Target, acyl carrier protein from Hyphomicrobiales: MNDVPTVTLDAVREWMIGYVSSTLEIPREVAAPDATFDTYGLDSAEGVIMAGVIEEEFGIEIDPAVFFEDPTINGVAAVVVRLRREQTGG

Starting nanobody (both chains numbered sequentially): EVQLVESGGGLVQPGGSLRLSCAASGVTFSSIIMGWFRQAPGKGREFVATHKYIRGRDRTNYADSVKGRFTISRDNAGNSVYLQMNSLRAEDTAVYYCLFARLRGSPYSPGDAYWGQGTQVTVSS

Here is the predicted structure of the unmutated complex.
Amino acid sequence: MNDVPTVTLDAVREWMIGYVSSTLEIPREVAAPDATFDTYGLDSAEGVIMAGVIEEEFGIEIDPAVFFEDPTINGVAAVVVRLRREQTGG
Amino acid sequence: EVQLVESGGGLVQPGGSLRLSCAASGVTFSSIIMGWFRQAPGKGREFVATHKYIRGRDRTNYADSVKGRFTISRDNAGNSVYLQMNSLRAEDTAVYYCLFARLRGSPYSPGDAYWGQGTQVTVSS
Repeated sequence: MNDVPTVTLDAVREWMIGYVSSTLEIPREVAAPDATFDTYGLDSAEGVIMAGVIEEEFGIEIDPAVFFEDPTINGVAAVVVRLRREQTGG
Repeated sequence: EVQLVESGGGLVQPGGSLRLSCAASGVTFSSIIMGWFRQAPGKGREFVATHKYIRGRDRTNYADSVKGRFTISRDNAGNSVYLQMNSLRAEDTAVYYCLFARLRGSPYSPGDAYWGQGTQVTVSS
């Protein structure tokens, strides 16, 4: 592997807002990136599913426990960016 | 259409064992998430274990509360997922649900998740 595309925090955050908005059928502004997941009704099952979707979308391996340790879009997005860099160089 | 049938629940004493099975039909996926969740009365649905097959690689993850006691596995055909539950405790009492979630091309849709009807596990003296 020579180069992999870089993934930015903003890109991950926007992707997650879109995913949550579509999944829960709520307005994007309700999925505030600093609000905890339970505030707008994202439960543990949906978090585990999203972790798997993130693995496919961003080409990483992520433990779903992250969704419980720092349970905000901002918190998870920061972990995704870090794992992307660590696991793929991007 | 995808259908999931759980089995293997029952009444068992503390320290006992049960093996849950979830048979899937209508499944043809290149990347999938399989898993077990549980719900005790008056509580939300709690993650138990997941087996993911993503980009040709298998990975498992467990909730801290079940690590070392529960083991998730799948059969070679990939149509069934199992949960071996050992050293059962009263707090494991719940309805257990299996999950199959299909991953599709962009944008991914969480509406591709399928749930079983649930199987009751009761751990009681």

Every structure and binding outcome here is computed, not measured.

## Round 1

Problem: How does the starting nanobody respond to S31->A + A101->V + S109->G, in CDR1 and CDR3?

Solution: It ranks about the same, so the start remains the baseline. A31 cannot make serine's hydrogen bond to target E56, V101 rests against target I49 as alanine does, and G109 only grazes the target. Binder Y108 and P110 add contacts with target W15 and S22, so gains and losses may cancel.

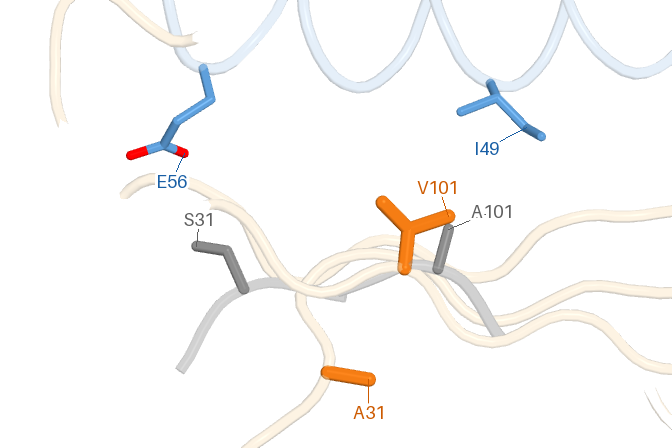
A101->V and S31->A beside target I49 and E56, with old side chains gray, new ones orange and target residues blue. Each close-up shows one of several predicted models, with close polar atoms joined by dashes; the discussion ignores those that don't recur across predictions.

## Round 2

Problem: What follows from K52->L + R59->T in CDR2 + Y108->E in CDR3?

Solution: The variant ranks far lower and is dropped. In the baseline, K52 forms a salt bridge with target E55, R59 with both E55 and E61, and Y108 lies against V53 and E56. The variant has no reliable placement. Removing two positive charges and adding a negative one probably suits this acidic surface poorly, though no replacement is isolated.

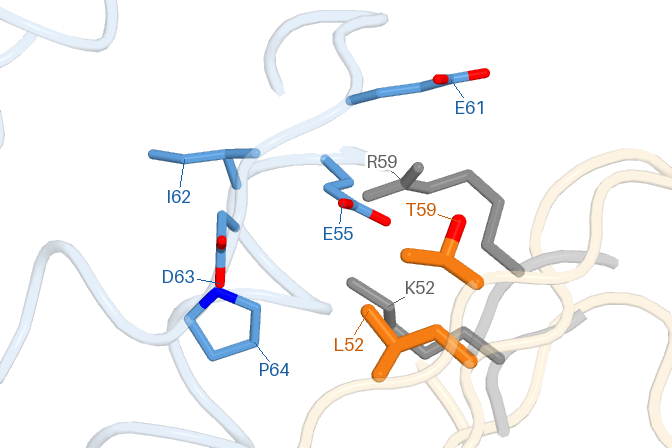
K52->L and R59->T near target E55, E61 and I62.

## Round 3

Problem: What does A113->V do in CDR3?

Solution: It outperforms in silico and becomes the baseline. Alanine only brushes target I49, whereas valine packs against it, plausibly burying more of that hydrophobic side chain. Binder P107 and Y108 also reach target W15, while binder R55 loses a hydrogen bond to the E56 backbone.

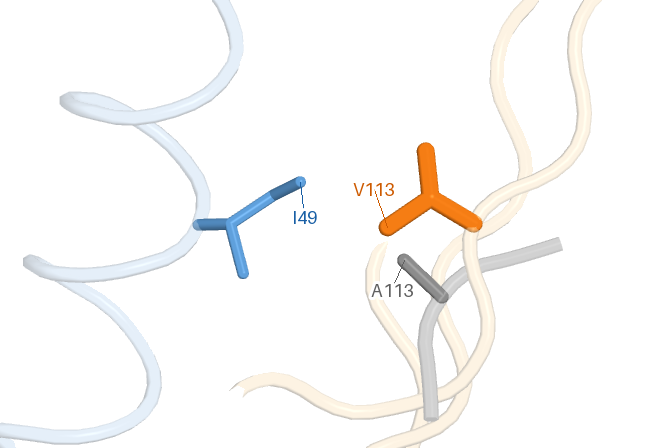
A113->V beside target I49.

## Round 4

Problem: How does S31->D fare in CDR1?

Solution: The prediction is level, and the baseline stays. Serine's hydrogen bond to target E56 disappears, and aspartate finds no lasting partner. Binder K52 gains a salt bridge to E56 but loses its hydrogen bond to the target's I62 backbone. The serine's bond appears dispensable.

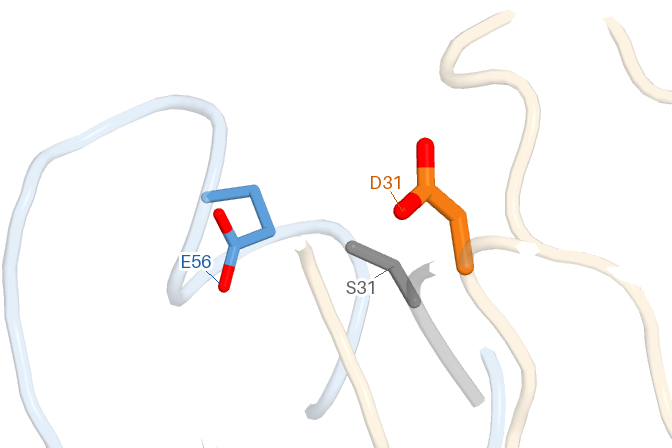
S31->D near target E56.

## Round 5

Problem: What happens with L99->I + P107->L + Y108->W, all in CDR3?

Solution: This set underperforms heavily in silico and is discarded. Baseline L99 skims target A45 and I49, P107 sits against W15 and E57, and Y108 against W15, G18 and Y19. No trustworthy pose emerges for the variant. Losing proline's rigidity while enlarging its neighbour may reshape the loop, but the cause is unresolved.

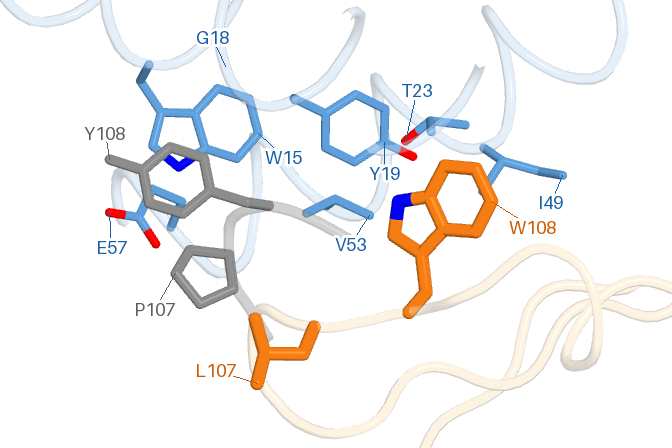
Y108->W and P107->L, overlaid on the earlier pose, near target W15, G18, Y19 and E57.

## Round 6

Problem: What is the effect of R59->H in CDR2?

Solution: The ranking hardly moves, so arginine stays. Its salt bridges to target E55 and E61 give way to a histidine that hydrogen-bonds to E55 and lies against both. Binder R55 also regains its bond to the E56 backbone. These contacts seem to cover for the lost charge.

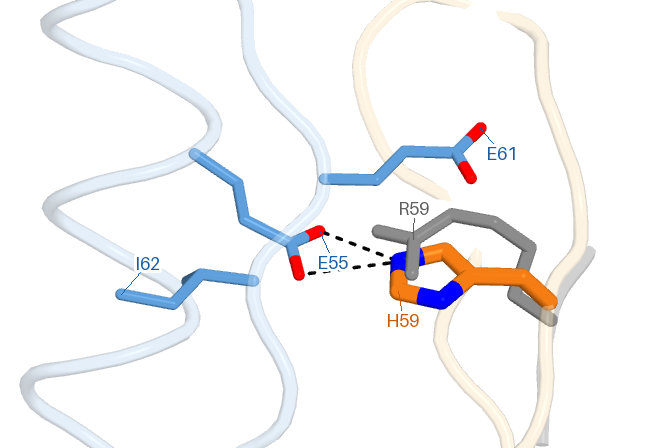
R59->H with target E55, E61 and I62.

## Round 7

Problem: And R59->N at the same position?

Solution: It ties with the baseline and is not adopted. Asparagine also trades the salt bridges for a hydrogen bond to target E55, while still touching E61. Binder R55 again bonds to the target backbone, and binder K52 stops doing so. A neutral hydrogen-bond donor apparently suffices at 59.

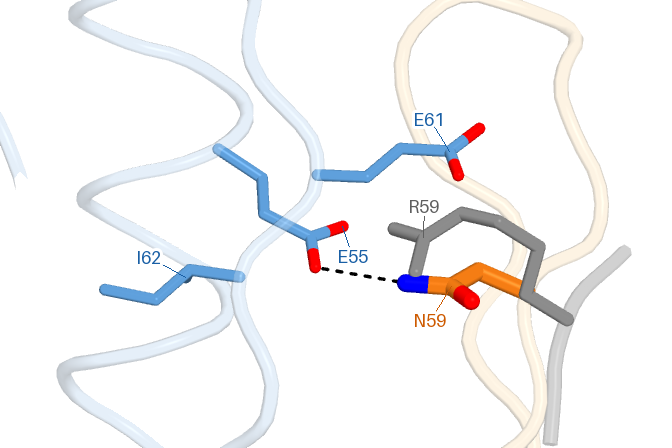
R59->N with target E55, E61 and I62.

## Round 8

Problem: What comes of G111->A in CDR3?

Solution: It is predicted to strengthen binding and is carried forward. Glycine has no stable contact, and the new methyl group just reaches target I49. Binder P110 gains packing on target V53, while binder P107 and Y108 give up contacts with W15. So light a touch explains little, but alanine may also restrict the loop's flexibility.

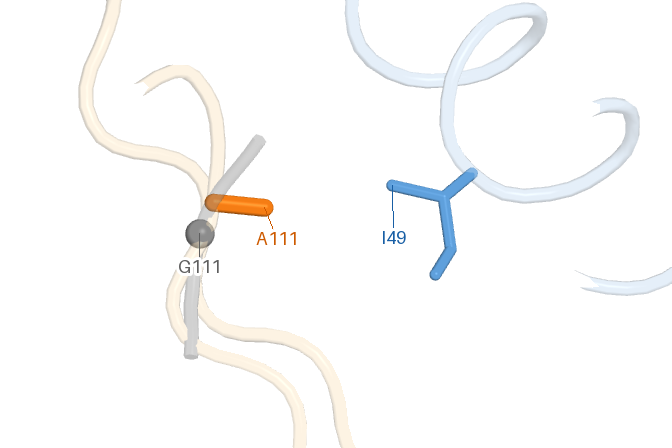
G111->A beside target I49.

## Round 9

Problem: How does R57->K compare in CDR2?

Solution: The two rank alike, leaving the baseline unchanged. Lysine keeps arginine's salt bridge to target E61, suggesting that either positive side chain serves here.

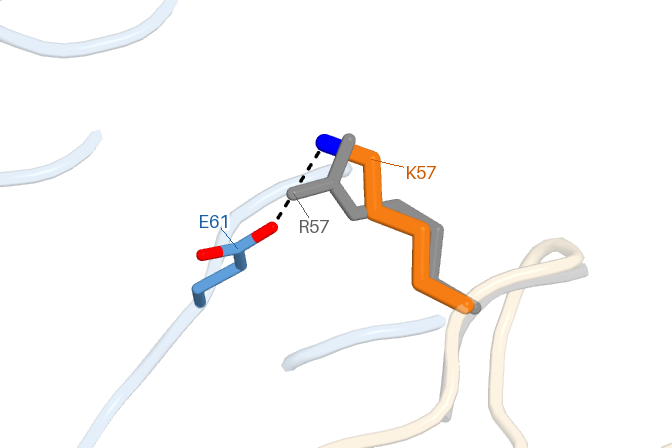
R57->K beside target E61.

## Round 10

Problem: What does I32->N bring to CDR1?

Solution: The prediction is essentially unchanged, and isoleucine remains. Neither side chain holds a contact with the target, which probably explains the tolerance. Binder I33 slips off target I49, and binder N61 off target D63, without evident cost.

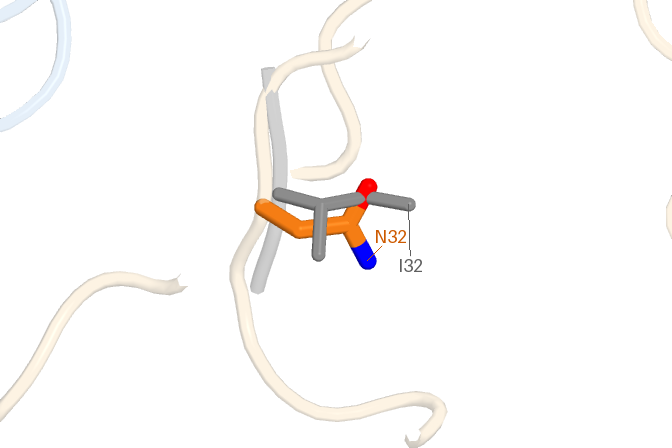
I32->N, with no target residue close enough to draw.

## Round 11

Problem: What about I33->V, one position along?

Solution: It comes out even and is not kept. Isoleucine packs against target I49, while the shorter valine only grazes V48 and G52. Binder L103 loses some packing, and binder K52 and R55 gain contacts with target E55 and E56. Close packing from position 33 looks optional.

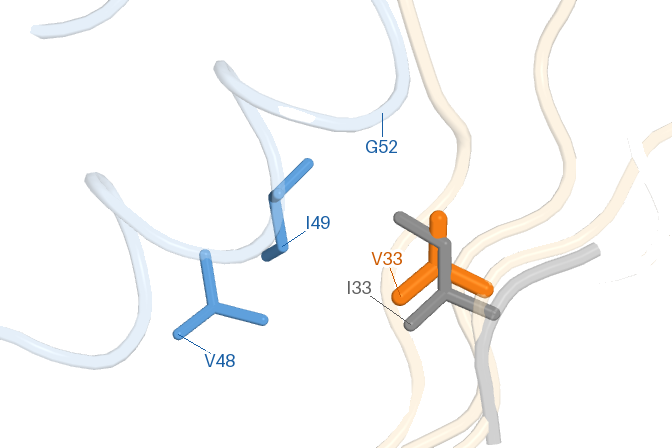
I33->V near target V48, I49 and G52.

## Round 12

Problem: How do S30->G + S31->T in CDR1 + D58->Y in CDR2 perform?

Solution: They come out ahead in the prediction, and all three enter the baseline. T31 retains the hydrogen bond to target E56 and adds packing against it, although binder I33 and L103 each lose a contact. Positions 30 and 58 make no sustained contact before or after. Threonine's methyl group could help, as could shedding a negative charge when binding an acidic target, but the credit cannot be divided.

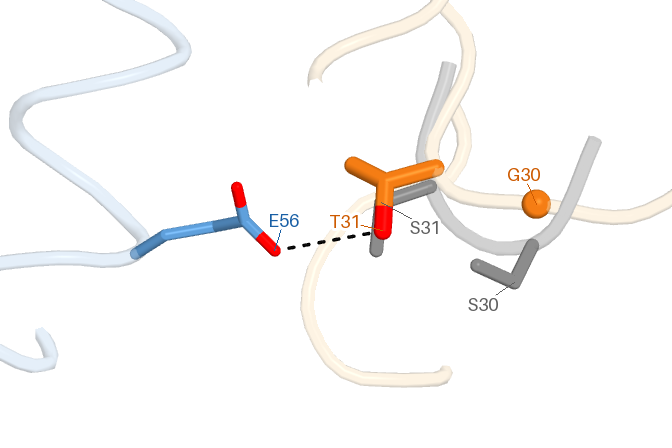
S31->T and S30->G near target E56.

## Round 13

Problem: What results from K52->R in CDR2 + Y108->L + V113->G in CDR3?

Solution: The combination ranks far worse and is set aside. R52 keeps the salt bridge to target E55 but loses the hydrogen bond to the I62 backbone, and binder F47 leaves target P64. G113 abandons valine's packing on target I49, while position 108 swaps a faint contact with S22 for one with W15. Given round 3, losing valine probably contributes.

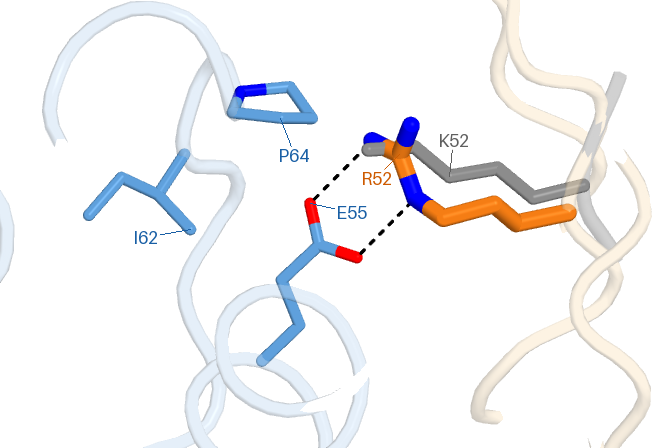
K52->R with target E55, I62 and P64.

## Round 14

Problem: Where does T31->Y + I54->E + P110->F, spanning all three CDRs, lead?

Solution: It is predicted to weaken binding greatly, so the baseline holds. Y31 loses the contacts with target E56, and F110 loses proline's packing on target Y19. Where I54 rests on target G52 and E55, glutamate now sits close to the like charges of E55, E56 and E61. The pose shifts, and binder F47 leaves target P64 and F68. Repulsion is a likely contributor, though not tested alone.

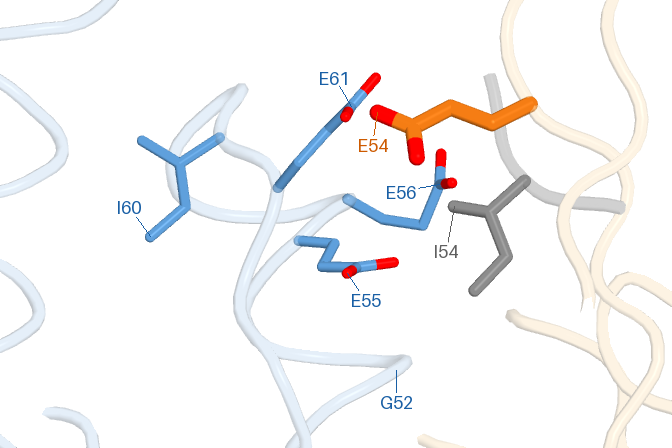
I54->E among target G52, E55, E56 and E61.

## Round 15

Problem: What does K52->R do by itself?

Solution: It ranks lower, and lysine stays. Arginine preserves the salt bridge to target E55, loses the bond to the I62 backbone and leans on target P64, which binder F47 no longer packs against. Rounds 4 and 7 lose that backbone bond without penalty, so the bulkier side chain disturbing F47 seems the likelier cause. The drop is smaller than in round 13, implicating that round's other replacements too.

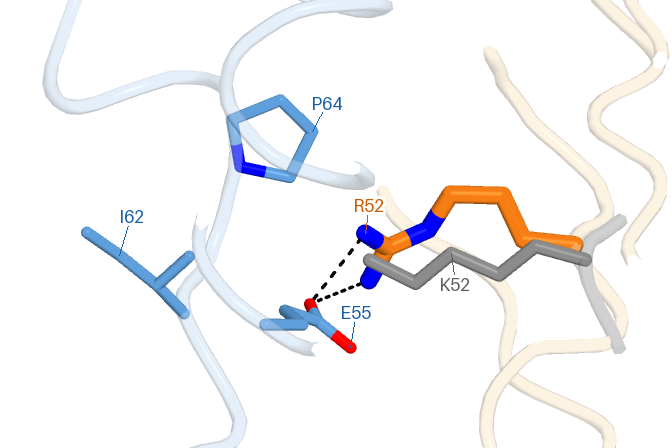
K52->R alone, with target E55, I62 and P64.

## Round 16

Problem: What is the result of R55->H in CDR2 + L99->F + A101->P in CDR3?

Solution: The variant comes out far behind in the prediction and is not retained. Baseline R55 lies against target E56 and G59, L99 brushes A45 and I49, and A101 packs on I49. The variant cannot be placed with confidence. Phenylalanine might crowd the interface or proline distort the loop, but neither is tested separately.

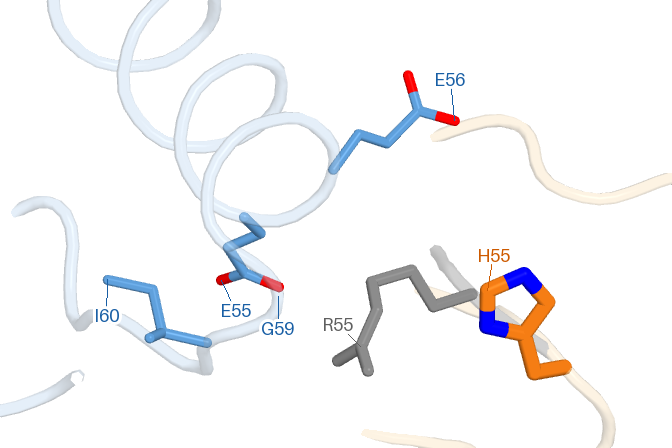
R55->H, overlaid on the earlier pose, near target E55, E56 and G59.

## The resulting design

The best design carries S30->G + S31->T + D58->Y + G111->A + A113->V and ranks far higher than the start, with a confidently predicted interface.

Final sequence: EVQLVESGGGLVQPGGSLRLSCAASGVTFGTIIMGWFRQAPGKGREFVATHKYIRGRYRTNYADSVKGRFTISRDNAGNSVYLQMNSLRAEDTAVYYCLFARLRGSPYSPADVYWGQGTQVTVSS

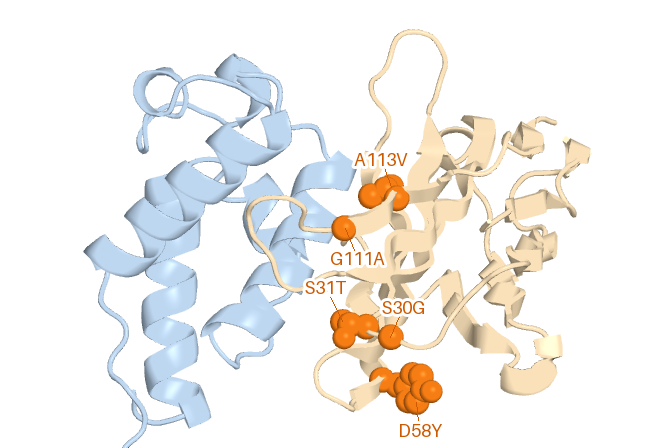
The final complex, with the target pale blue, the binder pale orange and side chains that differ from the start as orange spheres.

## What this target wants

The predictions favor hydrophobic cover for the target's helical surface. Binder F37, F47 and W115, all framework residues, together cover target A45, V48, P64 and F68. In CDR3, A101 and V113 meet target I49, L103 meets G52 and V53, and P107 and P110 meet Y19. The clearest gains come from small nonpolar additions near I49: valine at 113 and alanine at 111.

Along the target's acidic stretch of E55, E56 and E61, the predictions favor positive or hydrogen-bonding partners. Binder position 52 prefers lysine to arginine, 57 accepts either, and 59 also takes histidine or asparagine. Threonine suits 31, though its hydrogen bond appears optional, and I54 supplies uncharged packing.

The predictions argue against disturbing F47's packing on target P64. Evidence from combined replacements also cautions against an acid at 54, stripping positive charge from CDR2, glycine at 113, and changing several of CDR3's contact residues at once.